# Side-chain replacements in a nanobody against elongation factor 1-beta

## The starting design

The starting design was a 125-residue nanobody (VHH) modelled against elongation factor 1-beta from a Candidatus Bathyarchaeota archaeon. All structures and binding outcomes here were computed, and none was checked by experiment.

Target sequence: MRILGGICMGRVMATIRVFPSTTEEDLNLLVESIDAKLPSEARLYTYRREPIAFGIEALILEVIVPEETMGEVLDRVEEAIRSVEGVSEVEVILTRRV

Starting nanobody: QVQLVESGGGSVQAGGSLRLSCAASGSISSFNVMGWFRQAPGKEREGVAALGTLLGDTYYANSVKGRFTVSLDNAKNTVYLQMNSLKPEDTALYYCAANKRAVSIDYWTKNYEYWGQGTQVTVSA

A model of the two together, with the target as the first chain:
């Protein structure tokens, strides 16, 4: 937590599940496309793959956003991810203060 | 211009311990992740351990879990790799790496932006 002028500058980590459109998507390239479209207030911190079914994987993204504007910024993050070719569905799983 | 310098390599008998250091010339806070990779002769470079610099979260290859520990000293701009219970198969050239962008924590990408020159670890039977 960083303090500026007596105001606490909080951060939130959002865990976001991203479903690719096909099983043939290169998930690393998909992440690069997603990262490029994120709003400037958001920071992609890490990512991993999650098996959903035989031969099918989703992406799990850990995205950092400001606490004070979390709702607005997360909406724009979801919109940005959905705009990427190769993304079928986007789901915010949880948020936590970090 | 960022430079990463590894140190602490050497020779040790199986079961022994070594601690590797990776000193960064710039602020570690400018990186998203720092990690350790290794390459044995005739093999591809592989991921060993990684640390997210913001939260201090750590990630390990299955072959080293429980034996190796990665840690960060922000004040010294240094990342460490503590290697315990060393085995001959741990023999390799160990590299420190850093990246400003996110990397996969379960699929060890090799496209890190910055790399050290490596430090040799040799584990004899």

Numbering is sequential along each chain, not by an antibody scheme. The nanobody sat along the target strand spanning R43 to R49. In CDR1, N32 hydrogen-bonded to target R43 and Y45. In CDR2, G52, L54, L55 and D57 surrounded target Y45, with the leucines also reaching target R11, M13, I64 and V98. In CDR3, A102 and S104 to D106 followed the strand from target L44 to R49.

Each step was built on and compared with the baseline, the best design up to that point.

## Step 1: T53->G

T53->G was predicted to make the binder much less potent. CDR2 residue T53 had only grazed target Y45, yet the variant had no reliable placement. Glycine may have loosened the loop carrying L54 and L55.

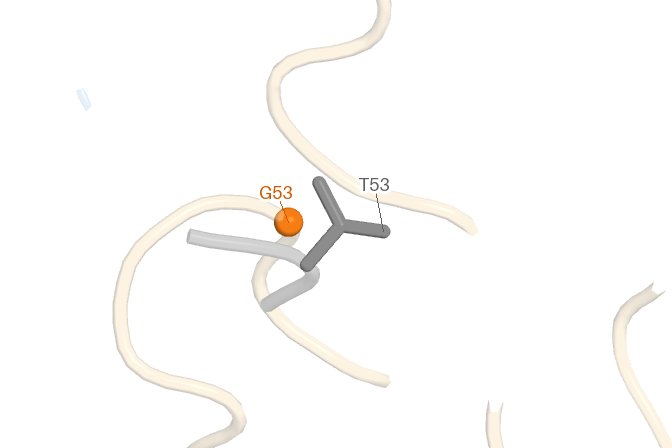
T53->G, with no target residue near enough to draw; close-ups show old side chains in gray, new ones in orange and target residues in blue. Each close-up shows one of several predicted models, with close polar atoms joined by dashes; the text counts only contacts that most of the models share.

## Step 2: L54->I/L55->F/A102->V/S104->T

The result for L54->I/L55->F/A102->V/S104->T was likely much worse binding. The original residues had met target Y45 from CDR2 and target L44 and Y47 from CDR3. Despite the conservative chemistry, no dependable complex emerged, and no single replacement could be blamed.

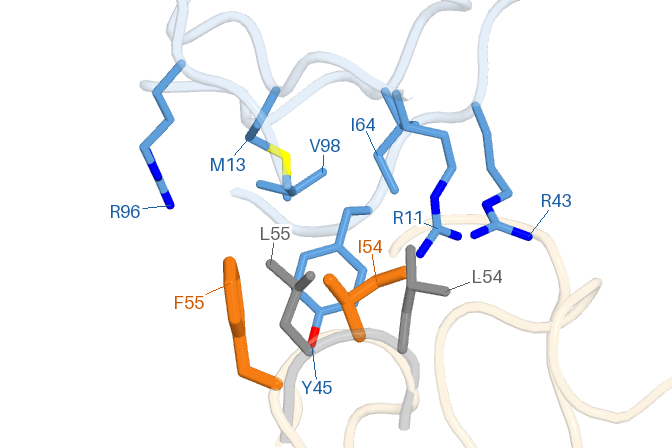
L54->I/L55->F near target R11, M13, Y45, I64 and V98.

## Step 3: D106->R

With D106->R, predicted affinity slipped. The aspartate had rested against target R48 and hydrogen-bonded to the backbone of target R49, whereas arginine held no lasting contact. A positive charge probably suited these two arginines poorly.

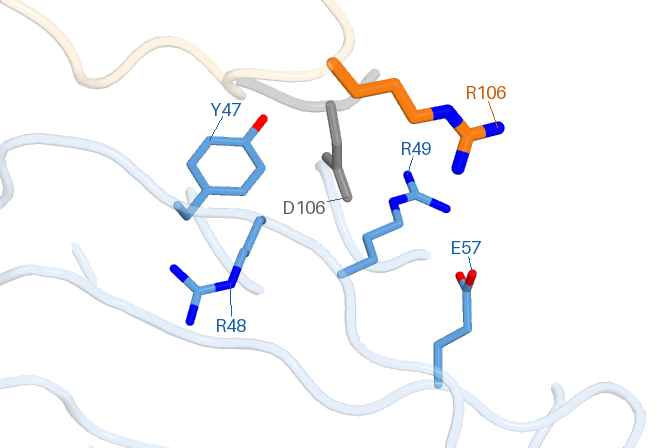
D106->R with target Y47, R48, R49 and E57.

## Step 4: G56->D

G56->D was expected to weaken binding. This CDR2 glycine had brushed target Y45, and aspartate found no stable partner, although binder V103 gained a backbone hydrogen bond to target T46. The turn may need glycine's conformational freedom.

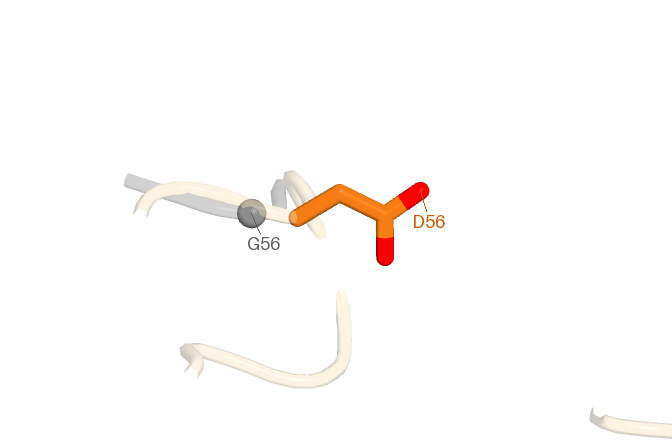
G56->D, with no target residue close enough to show.

## Step 5: N32->M/D57->F/V103->L/D106->Q

For N32->M/D57->F/V103->L/D106->Q, the prediction was far poorer binding. The variant could not be placed with confidence. It replaced three polar residues that had hydrogen-bonded to target R43, Y45 and R49, a plausible collective cause, along with the lightly engaged V103.

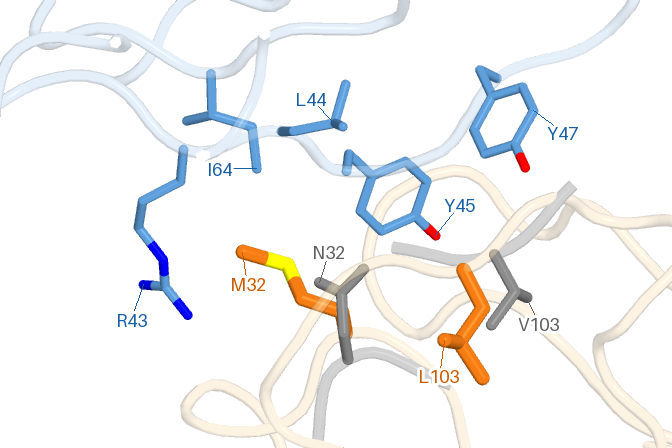
N32->M/V103->L near target R43, L44, Y45 and Y47.

## Step 6: L55->R/R101->H/I105->F/D106->S

Under L55->R/R101->H/I105->F/D106->S, computed affinity fell sharply. The binding geometry became uncertain. Arginine brought charge to the hydrophobic patch of target M13, Y45 and V98, and phenylalanine added bulk where I105 had met target T46. Either could have contributed, as could losing D106.

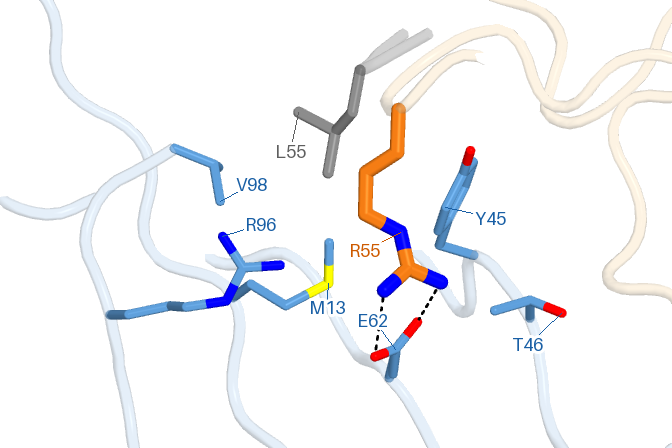
L55->R with target M13, Y45, R96 and V98.

## Step 7: G52->S/L55->F/D57->L/S104->W

G52->S/L55->F/D57->L/S104->W was modelled as a much weaker binder. No trustworthy arrangement was found. Three replacements altered residues hydrogen-bonded to target Y45, and the fourth put a large ring where serine had touched target Y47. Their effects were not separable.

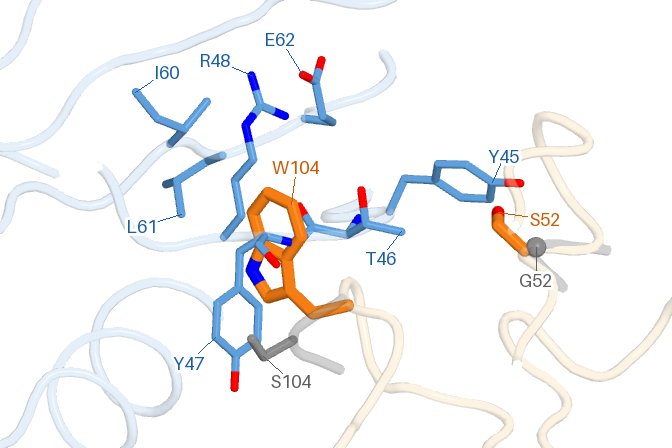
G52->S/S104->W, laid onto the earlier design's pose, near target Y45, T46 and Y47.

## Step 8: L55->W

L55->W alone gave likely much worse binding. Leucine had nestled among target M13, Y45 and V98, while the tryptophan variant lacked a credible placement. Hydrophobicity was apparently not enough, and the indole may have been too large.

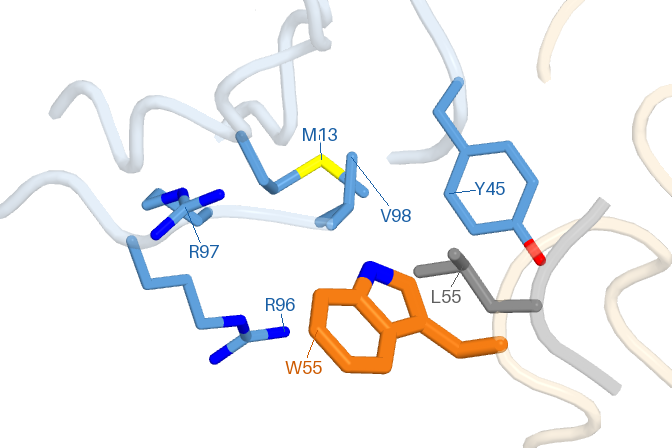
L55->W beside target M13, Y45 and V98.

## Step 9: K100->S

With K100->S, predicted affinity climbed, and the variant became the baseline. Neither side chain at this CDR3 position held a steady contact, but neighboring R101 gained a salt bridge to target D35. The benefit was presumably indirect, through loop shape or reduced positive charge.

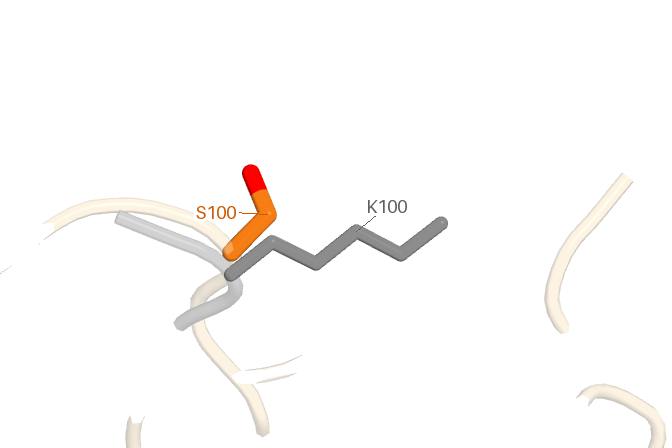
K100->S, with no target residue within drawing range.

## Step 10: A102->V/V103->L/S104->Y/I105->S

A102->V/V103->L/S104->Y/I105->S was predicted to reduce potency greatly. Tyrosine reached target V31, but binder positions 103 and 105 lost the backbone hydrogen bonds to target Y47 that both made in the baseline. Binder D106 also lost its bond to target R49. Disrupted strand pairing probably outweighed the new contact.

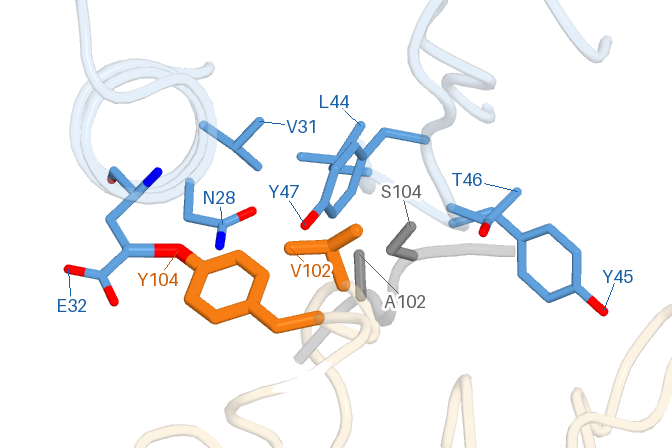
A102->V/S104->Y near target V31, L44 and Y47.

## Step 11: V103->M

For V103->M, the outcome was likely worse binding. Backbone pairing with target Y47 gave way to a hydrogen bond to target T46. Binder T53 gained a bond to target Y45, but R101 lost its salt bridge. Valine's β-branching may have supported the extended backbone better.

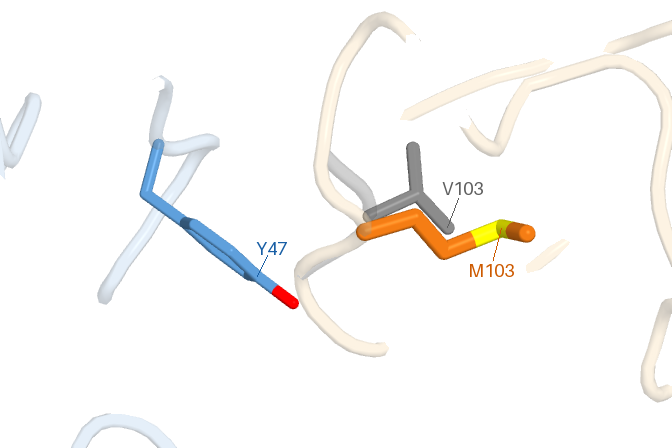
V103->M beside target Y47.

## Step 12: N32->H

On making N32->H, modelled affinity dropped steeply. Asparagine had hydrogen-bonded to target R43 and the backbone of target L44 while lying against target Y45. The variant's position was unresolved, suggesting that a ring could not stand in for the compact amide.

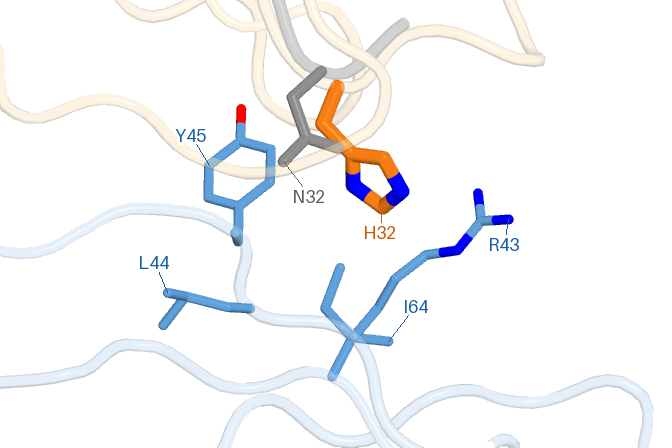
N32->H with target R43, L44, Y45 and I64.

## Step 13: G52->N/L54->I/S104->H/I105->V

G52->N/L54->I/S104->H/I105->V was expected to leave the binder far less potent. No convincing complex was obtained. Positions 52 and 104 grew beside target Y45 and Y47, while two hydrophobic contacts changed shape. The responsible replacement was not identifiable.

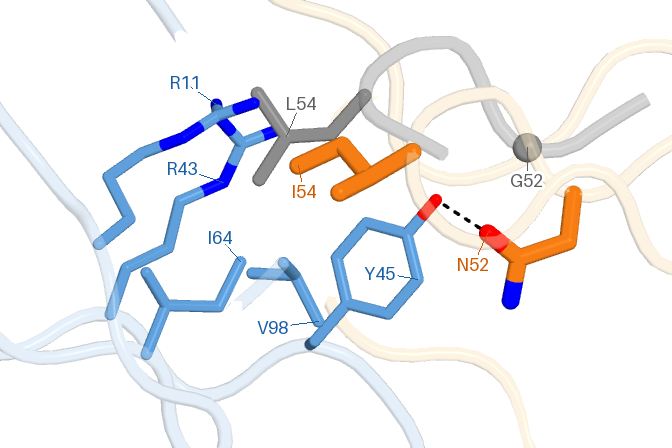
G52->N/L54->I near target R11, R43, Y45 and I64.

## Step 14: S104->D

The verdict on S104->D was likely much better binding, and it was carried forward. Aspartate kept serine's contact with target Y47, adding a hydrogen bond to it and a salt bridge to target R49. Binder D106 also bridged to that arginine, and binder V103 paired with the target Y45 backbone. Charge complementarity and firmer strand pairing apparently outweighed the loss of binder R101's salt bridge.

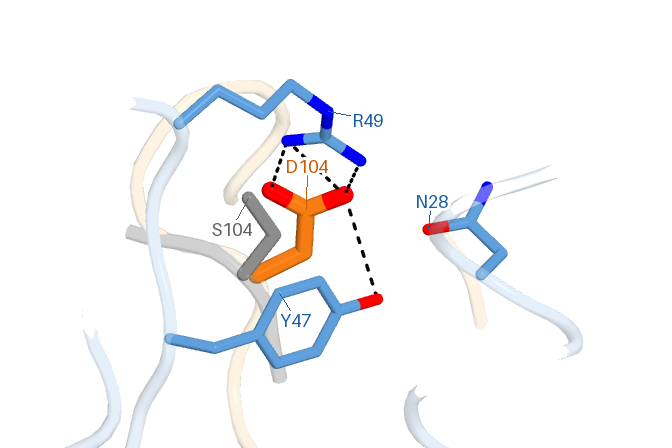
S104->D with target N28, Y47 and R49.

## Step 15: F31->D

With F31->D, predicted affinity fell a long way. The CDR1 aspartate kept the backbone bond to target R43 and formed salt bridges to target R11 and R43. However, binder S29 and N32 lost their bonds to target R43, and N32 its bond to target L44. The new charge pairs may have displaced this network.

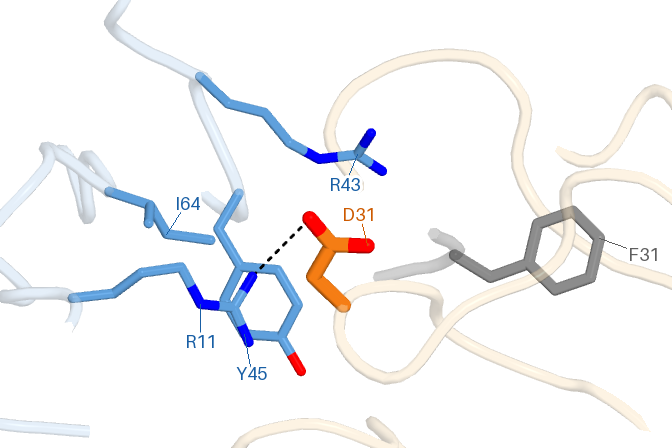
F31->D, with the old binder laid onto the new pose, near target R11, R43, Y45 and I64.

## Step 16: F31->L/L54->I/R101->K/V103->I

F31->L/L54->I/R101->K/V103->I was predicted to increase potency and became the baseline. L31 kept the backbone bond to target R43, and binder S30 gained one. I54 traded contact with target R43 for a backbone bond to target Y45. I103 retained strand pairing and added side-chain contact with that tyrosine, while K101 stayed unengaged. No replacement could be credited alone, but L54->I, also present in steps 2 and 13, was tolerated here.

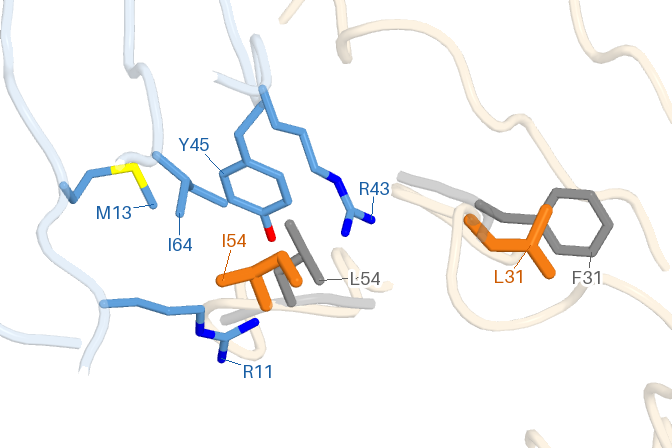
F31->L/L54->I near target R11, R43, Y45 and I64.

## Step 17: S30->K/G52->R/I54->V/D106->T

For S30->K/G52->R/I54->V/D106->T, binding was likely worse. K30 leaned on target R43, R52 hydrogen-bonded to target T46, and V54 reached target M13 and V98. Threonine, however, gave up both bonds to target R49, and binder S29 and L31 released target R43. Losses at both ends of the strand may have dominated.

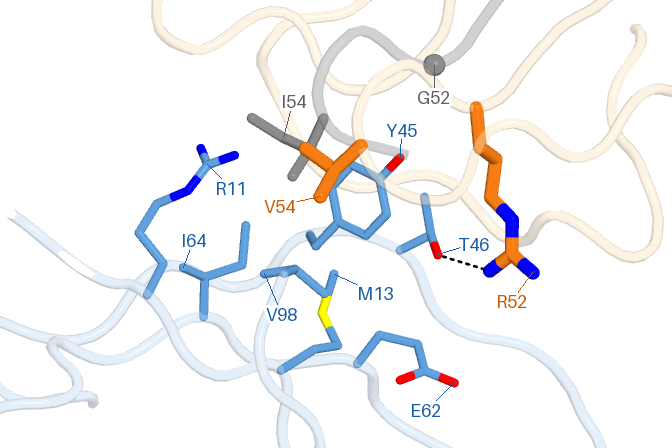
G52->R/I54->V near target M13, Y45, T46 and V98.

## Step 18: G52->P/T53->L/Y59->P/Y107->L

After G52->P/T53->L/Y59->P/Y107->L, computed affinity declined markedly. P52 and L53 met target R2 and L4, while binder L55 and D57 lost contacts with target Y45 and position 107 left target R49. The prolines may have distorted CDR2 and shifted the binder.

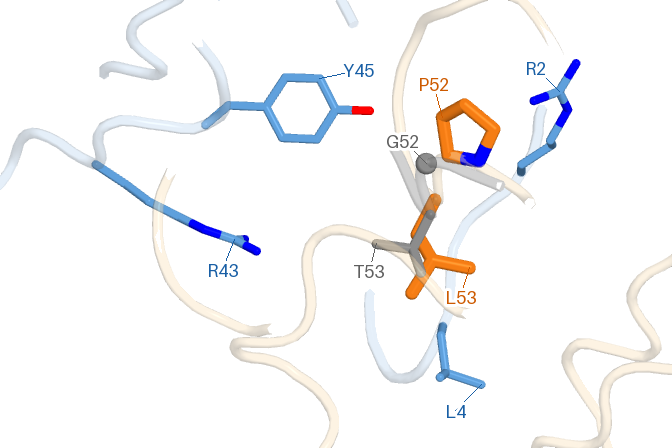
G52->P/T53->L with target R2, L4, R43 and Y45.

## Step 19: S29->Q

S29->Q was predicted to leave potency about equal, and serine was retained. Both residues bonded to target R43 through their backbone, which probably made the side chain unimportant.

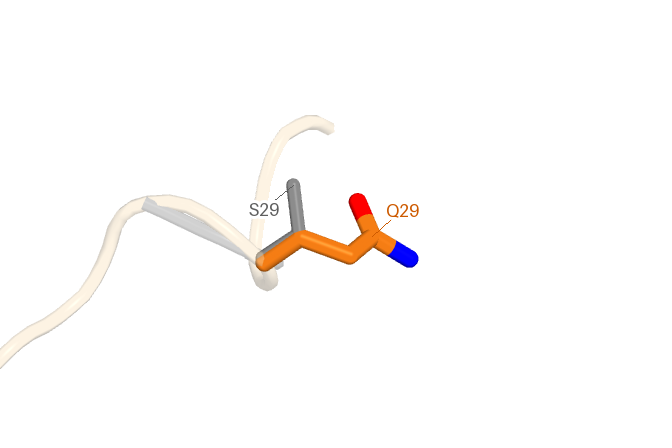
S29->Q, with no target residue near enough to appear.

## The final design and what the target favors

The best design came from step 16 and carried F31->L/L54->I/K100->S/R101->K/V103->I/S104->D. It had a confidently modelled interface and was predicted to bind far better than the start.

Final nanobody: QVQLVESGGGSVQAGGSLRLSCAASGSISSLNVMGWFRQAPGKEREGVAALGTILGDTYYANSVKGRFTVSLDNAKNTVYLQMNSLKPEDTALYYCAANSKAIDIDYWTKNYEYWGQGTQVTVSA

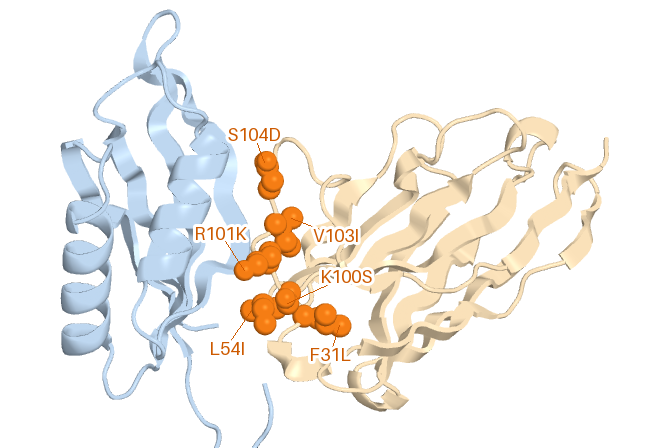
The final complex, with the target pale blue, the binder pale orange and side chains that differ from the start as orange spheres.

The predictions favored a binder that gripped the whole target strand from R43 to R49. At target R43, they favored backbone bonds from binder positions 29 to 31, a hydrophobic residue at 31 and asparagine at 32. Around target Y45, they favored aliphatic side chains at 54 and 55, the hydrogen bond from D57, and retention of T53 and the glycines at 52 and 56.

In CDR3, the preferred pattern was serine over lysine at 100, β-branched residues at 103 and 105 pairing with the target backbone, and aspartates at 104 and 106 facing target R49. The predictions argued against positive charge at 106, bulky rings at 32 or 55, and new contacts, even salt bridges, gained at the expense of the hydrogen bonds along the strand.